# Substitutions in a nanobody against an ArsR-family protein

A tyrosine projects from one helix of the target, an ArsR-family bacterial regulatory protein from Pseudomonadota, amid leucines and charged side chains. The binder facing this site is a nanobody. Every structure and outcome here is a computer prediction, and none is a laboratory measurement.

Target: MSEKTTHPSVEEIELSAVLAALVDAKRRYIVQEFLKLEKGTERHCSAFNLNLSKATTSHHFRKLREAGLISQTDLGNRSVATLRYDDIEQRFPGLLALIANEDNDGVTS

Starting nanobody: QVQLQESGGGLVQPGGSLRLSCAASGSIASFESMGWYRQPPGKQREWVATILKQGYTHYADSVKGRFAISRDNAKNTVYLQMNDLKPEDTAVYYCNAVDKGVLSWGQGTQVTVSS

Structure prediction before any mutation:
Amino acid sequence: MSEKTTHPSVEEIELSAVLAALVDAKRRYIVQEFLKLEKGTERHCSAFNLNLSKATTSHHFRKLREAGLISQTDLGNRSVATLRYDDIEQRFPGLLALIANEDNDGVTS
Amino acid sequence: QVQLQESGGGLVQPGGSLRLSCAASGSIASFESMGWYRQPPGKQREWVATILKQGYTHYADSVKGRFAISRDNAKNTVYLQMNDLKPEDTAVYYCNAVDKGVLSWGQGTQVTVSS
Repeated sequence: MSEKTTHPSVEEIELSAVLAALVDAKRRYIVQEFLKLEKGTERHCSAFNLNLSKATTSHHFRKLREAGLISQTDLGNRSVATLRYDDIEQRFPGLLALIANEDNDGVTS
Repeated sequence: QVQLQESGGGLVQPGGSLRLSCAASGSIASFESMGWYRQPPGKQREWVATILKQGYTHYADSVKGRFAISRDNAKNTVYLQMNDLKPEDTAVYYCNAVDKGVLSWGQGTQVTVSS
């Protein structure tokens, strides 16, 4: 299945889509790891130690991208992503702080 | 709800510096975040900078390299050091905080950058 969706503009980011993307504990963990980084730092999807298949990992990143939480760039043999911190903080002040401070039991068990 | 009071605003020439302070009524060591937003004349509020509980800092592209957010947990105060100020930095600057999942805002302090 090809990815035909790009990234929503900041005005297209919907709260319901963001919340749906963040229901999954693995996706919250991915966001938490980005929040430890300087804004704009790119990360390869494999850098997150998710212990998941490549297909499952790609699915999680696609969900985050379609919701507007990350910007993803295809480099041919790999894909890198950055957290859209400024867009989310502009639209939903304080949301990312809540994610950053959540205990992430589902990823570290 | 946390009460926040900004100070340090004023009139400054382009290229100048100011340091904003935001004093909180509670212990900021436990806050999920503190940050700064600004509202330029006739425009919507825009995000400027955030410091997370763990100490990670994030900046809007328009201020990165010129502004620095920091905090002093002993004084329950967050700071915004603003260097190389430009006329487009003119705005009311608002401090905010997230504590126990509750977002609080200060009343704002005016920064005017004019020759």

Residues are numbered sequentially along each chain, without an antibody numbering scheme. Each variant is made from and compared with the working design, the best so far.

## E32K and H58L

Q: Binder E32 lies against target A97 and N101, while binder H58 touches target L35 and Y85 and hydrogen-bonds to L35's backbone. Would E32K with H58L hurt predicted binding?

A: Yes, badly. No reliable complex emerges. Either the charge reversal or the lost hydrogen-bonding side chain could be responsible.

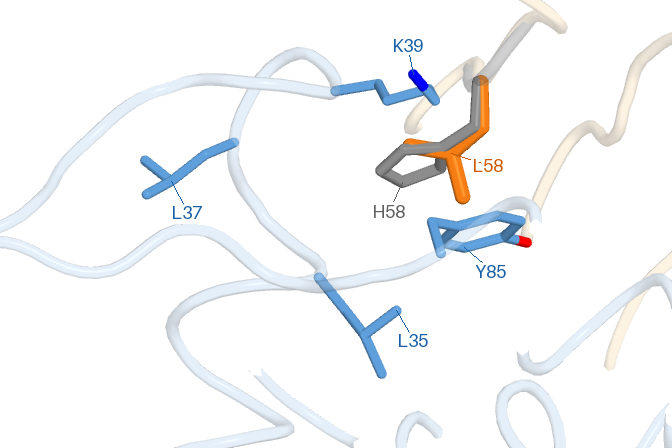
H58L laid onto the earlier pose, with the old side chain gray, the new one orange, and target L35, L37, K39 and Y85 blue. The close-ups each come from a single predicted structure, whose polar contacts are dashed; a bond that most other predictions lack is treated as absent in the text.

## H58I

Q: Is it correct that H58I alone, replacing that same contact with target L35 and Y85, outperforms the working design?

A: Incorrect; it is predicted to underperform greatly, with no trustworthy placement. Isoleucine's side chain cannot hydrogen-bond, which this position probably requires.

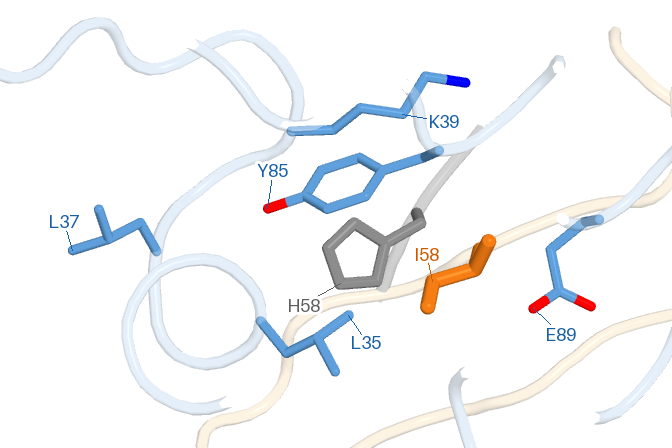
H58I beside target L35, K39 and Y85.

## S33T and Y59R

Q: Binder S33 grazes target A97, and binder Y59 grazes target K39. What do S33T and Y59R do to predicted affinity?

A: They lower it sharply, leaving the pose uncertain. Threonine may crowd the interface, or arginine may repel the lysine.

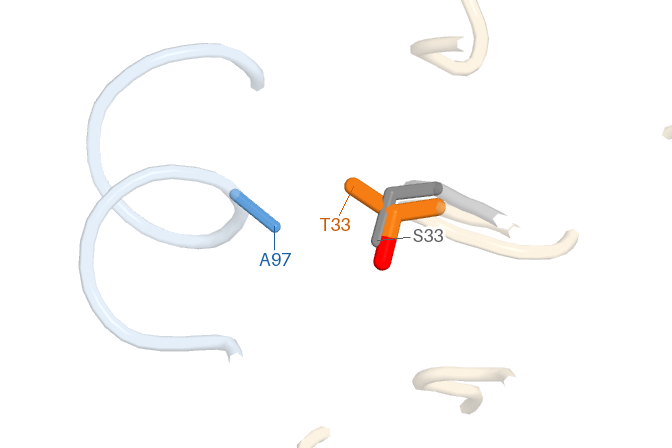
S33T near target A97.

## M34L and T57K

Q: Binder M34 and T57 make no lasting target contact. Do M34L and T57K undermine the working design?

A: No, the variant keeps pace in the prediction. Neither new residue engages the target, which probably explains the tolerance. Neither is kept.

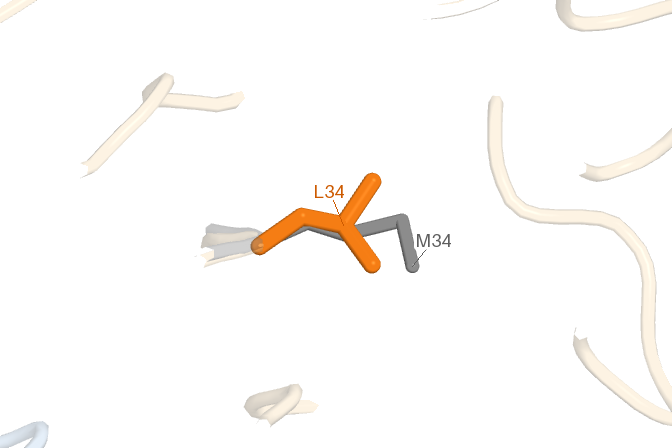
M34L, with no target residue close enough to draw.

## G101A

Q: Binder G101, in CDR3, just brushes target L98. Would G101A hurt predicted binding?

A: No, likely no real effect. Alanine's contact is equally faint, so its methyl seems to add little. Glycine stays.

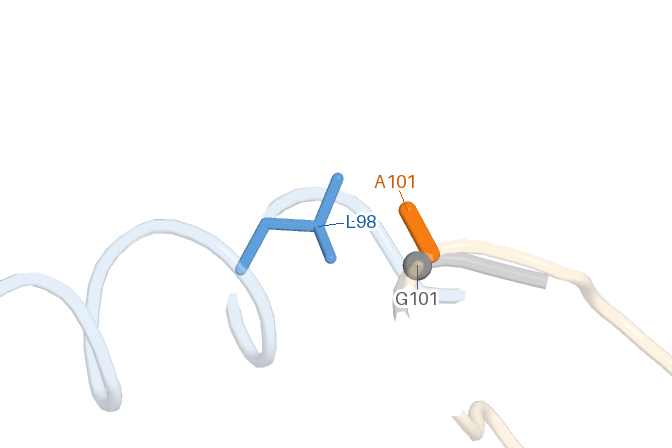
G101A near target L98.

## Y56A and G101M

Q: Binder Y56 rests against target K36, and binder G101 skims target L98. Is it correct that Y56A with G101M outperforms the working design?

A: Incorrect; it is predicted to fall far behind, without a dependable pose. Alanine removes a ring that can cushion lysine's hydrocarbon stem, though methionine's bulk could also matter.

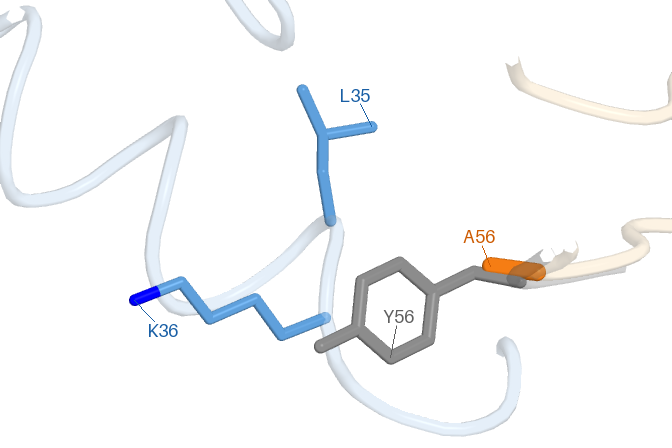
Y56A beside target L35 and K36.

## Y56E

Q: What does Y56E alone, replacing the binder's ring against target K36, do to predicted affinity?

A: It lowers it steeply, and no convincing complex forms. Glutamate could in principle pair with lysine, but opposite charge apparently cannot replace the broad aromatic surface.

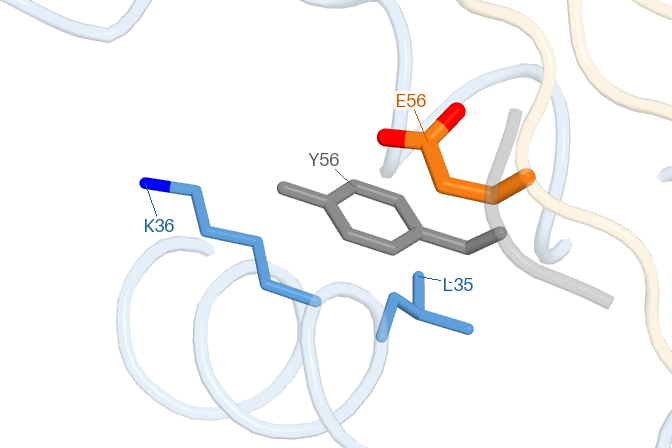
Y56E beside target L35 and K36.

## L52R

Q: Binder L52 nestles against target L35 and A97. Does L52R undermine the working design?

A: Yes, severely: the prediction finds no reliable pose. A long, charged side chain probably fits poorly in this nonpolar patch.

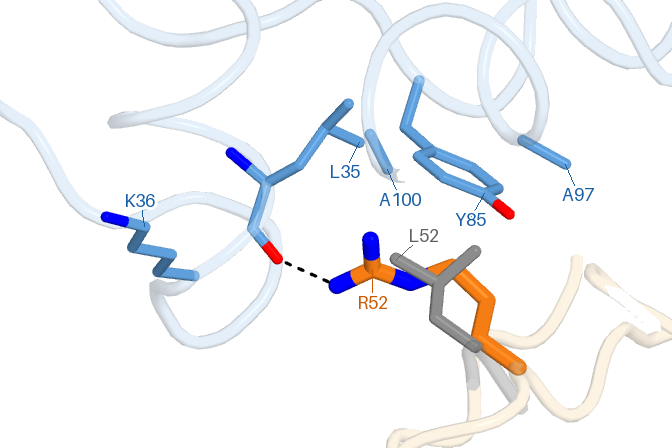
L52R among target L35, Y85, A97 and A100.

## K53T and V98W

Q: Binder K53 touches target N101, and binder V98 lightly meets target G94 and L98. Would K53T with V98W hurt predicted binding?

A: Yes, greatly, and the placement becomes doubtful. Tryptophan may be too large, but the loss of lysine's contact could contribute.

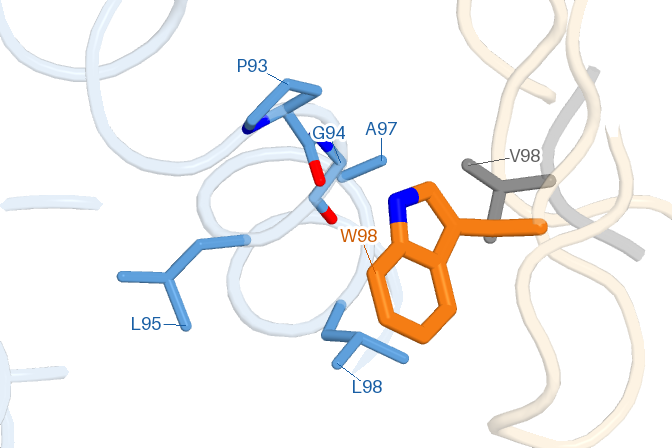
V98W near target P93, G94, A97 and L98.

## L52M and Y56S

Q: Binder L52 meets target L35 and A97, and binder Y56 meets target K36. Is it correct that L52M with Y56S outperforms the working design?

A: Incorrect; it is predicted to do far worse, with no settled pose. Losing the ring could suffice, so methionine cannot be judged separately.

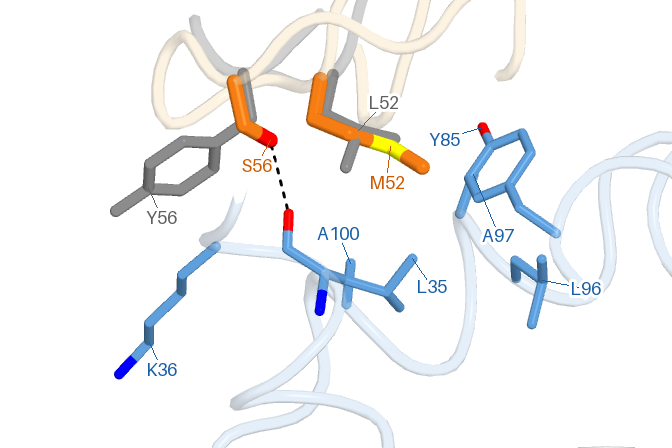
L52M and Y56S near target L35, K36 and A97.

## E32Y and Y56D

Q: Binder E32 contacts target A97 and N101, and binder Y56 covers target K36. What do E32Y and Y56D do to predicted affinity?

A: They lower it drastically, with no credible complex. Aspartate likely shares glutamate's shortcomings at position 56, leaving the effect of E32Y unknown.

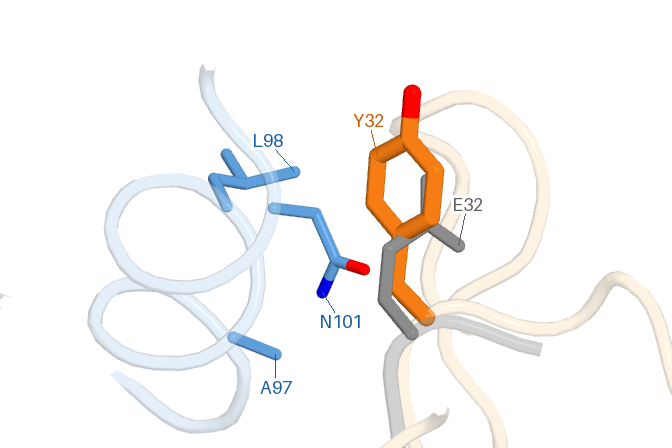
E32Y near target A97, L98 and N101.

## M34V and H58Y

Q: Binder M34 has no steady target contact, while binder H58 bonds to target L35's backbone and touches Y85. Do M34V and H58Y undermine the working design?

A: No, they are predicted to build on it, and both carry forward. Y58 retains histidine's contacts and also reaches target K39, to which binder Y59 gains a backbone hydrogen bond. Binder T50 and L103 lose contact with target Y85 and P93, respectively. The added K39 contacts plausibly help, although V34, still away from the target, may contribute.

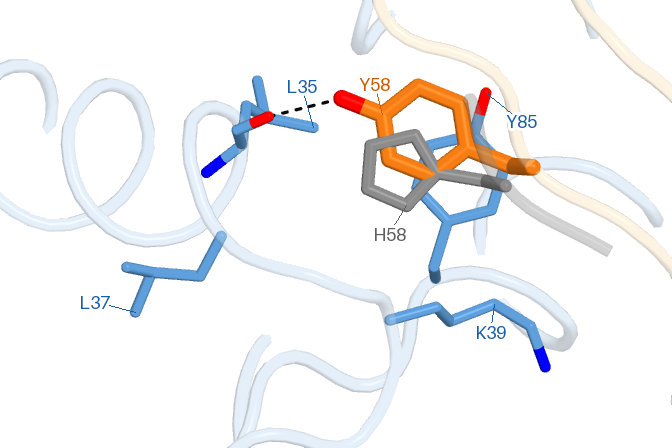
H58Y beside target L35, K39 and Y85.

## Y58W and G101S

Q: Binder Y58 bonds to target L35's backbone and touches K39 and Y85, while binder G101 grazes target L98. Would Y58W with G101S hurt predicted binding?

A: Yes, considerably. Tryptophan adds contact with target L83 but loses the hydrogen bond, and serine still only grazes L98. The missing bond is a likely cause, though the substitutions are not separated.

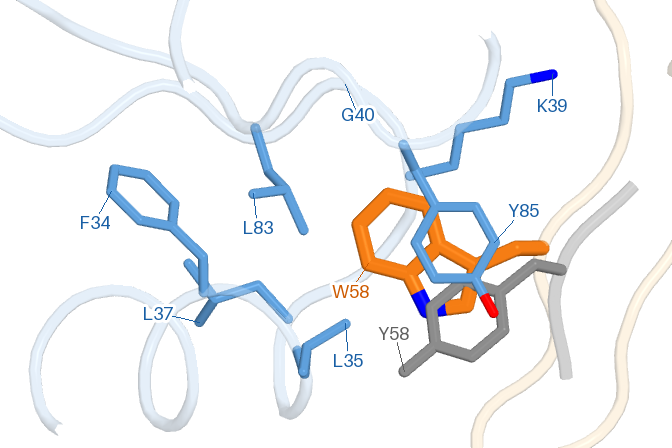
Y58W among target L35, K39, L83 and Y85.

## S33G

Q: Binder S33 only brushes target A97. Is it correct that S33G outperforms the working design?

A: Correct; it is predicted to do better and joins the working design. Glycine also only brushes A97, but binder V98 now sits against target L98. Removing the side chain may let the surfaces settle closer.

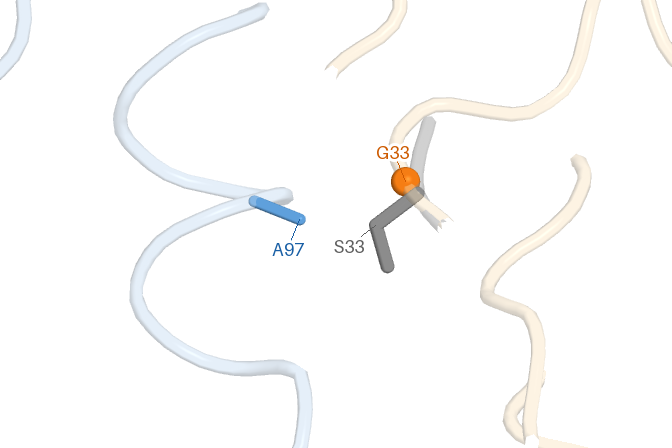
S33G near target A97.

## Q54G

Q: Binder Q54 hydrogen-bonds to the backbone of target A100. What does Q54G do to predicted affinity?

A: It lowers it markedly, leaving no secure pose. Glycine removes the amide side chain and may also loosen CDR2.

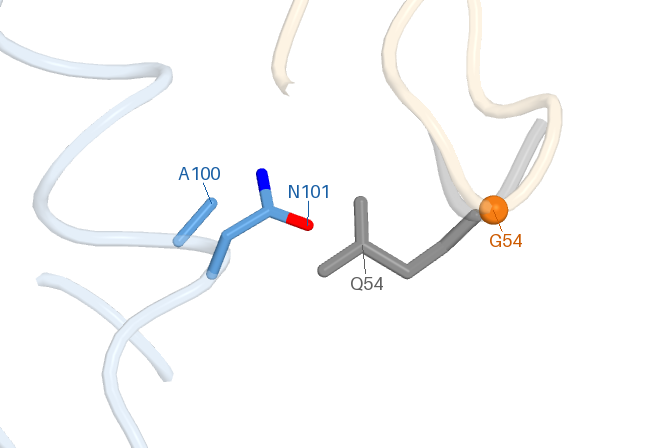
Q54G laid onto the earlier pose, near target A100 and N101.

## V98L and L103N

Q: Binder V98 lies against target G94 and L98, and binder L103 against target P93. Do V98L and L103N undermine the working design?

A: Yes, heavily, according to the prediction. The new leucine adds contact with target A97, and asparagine trades packing for a hydrogen bond to P93's backbone. These contacts do not readily explain the drop, though losing nonpolar cover on the proline may matter.

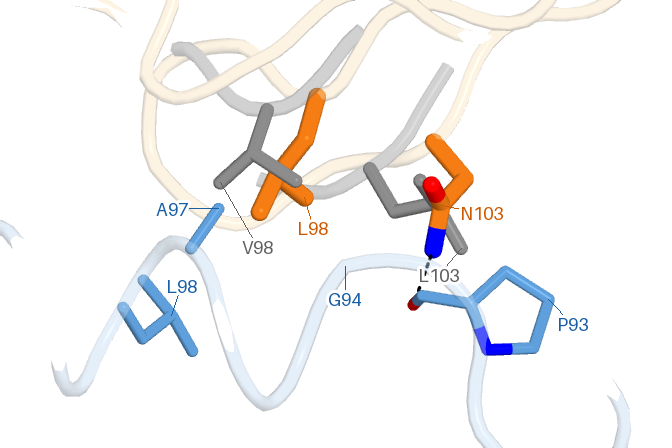
V98L and L103N near target P93, G94, A97 and L98.

## T57I and Y58N

Q: Binder T57 has no steady target contact, while binder Y58 bonds to target L35's backbone and touches K39 and Y85. Would T57I with Y58N hurt predicted binding?

A: No, they should help, actually, and both are kept. N58 leaves L35, bonds to K39's backbone instead, and still touches K39 and Y85. Binder Y37 gains packing against target E89, and binder V98 against target A97. A backbone hydrogen bond seems to matter more than a ring here, although I57, which stays off the target, could share the credit.

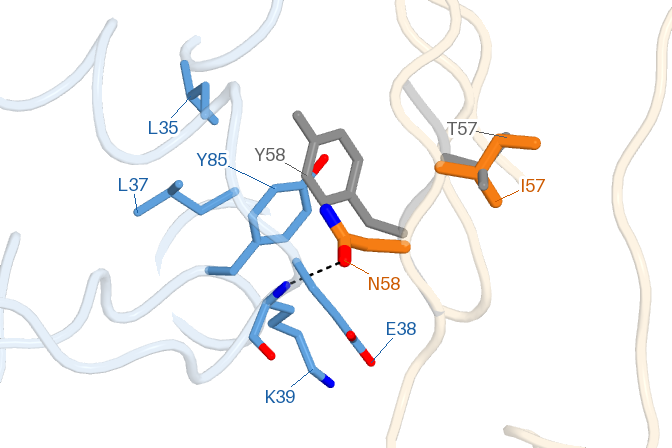
Y58N and T57I near target L35, K39 and Y85.

## The resulting design

The overall best carries S33G, M34V, T57I and H58N. It is predicted to bind far better than the start, with a confidently modelled interface.

Final nanobody: QVQLQESGGGLVQPGGSLRLSCAASGSIASFEGVGWYRQPPGKQREWVATILKQGYINYADSVKGRFAISRDNAKNTVYLQMNDLKPEDTAVYYCNAVDKGVLSWGQGTQVTVSS

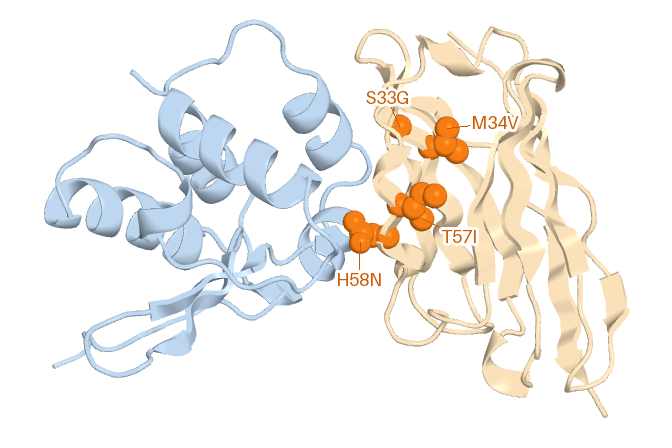
The final complex, with the target pale blue, the binder pale orange and side chains that differ from the start as orange spheres.

## What the target wants

The predictions favor a side chain at binder position 58 that hydrogen-bonds to the target backbone at L35 or K39 while touching Y85. Histidine, tyrosine and asparagine all manage this. They also favor the binder's aromatic Y56 against target K36, nonpolar L52 against A97, and Q54's amide reaching A100. Glycine suits binder position 33, and V98 and L103 are best retained over the target's nonpolar stretch from P93 to L98, though they are changed only in pairs.

The binder's framework, untested here, supplies much of the remaining modelled interface. W47 lies against target K39, Y85, D86 and E89, Y37 bonds to E89, and W105 covers P93. Binder D61 and K64 form salt bridges with target K39 and E38, respectively.

The predictions disfavor isoleucine at binder position 58, glutamate at 56, arginine at 52 and glycine at 54. Paired substitutions also cast doubt on leucine or tryptophan at 58, other small residues at 56, and extra bulk at 98.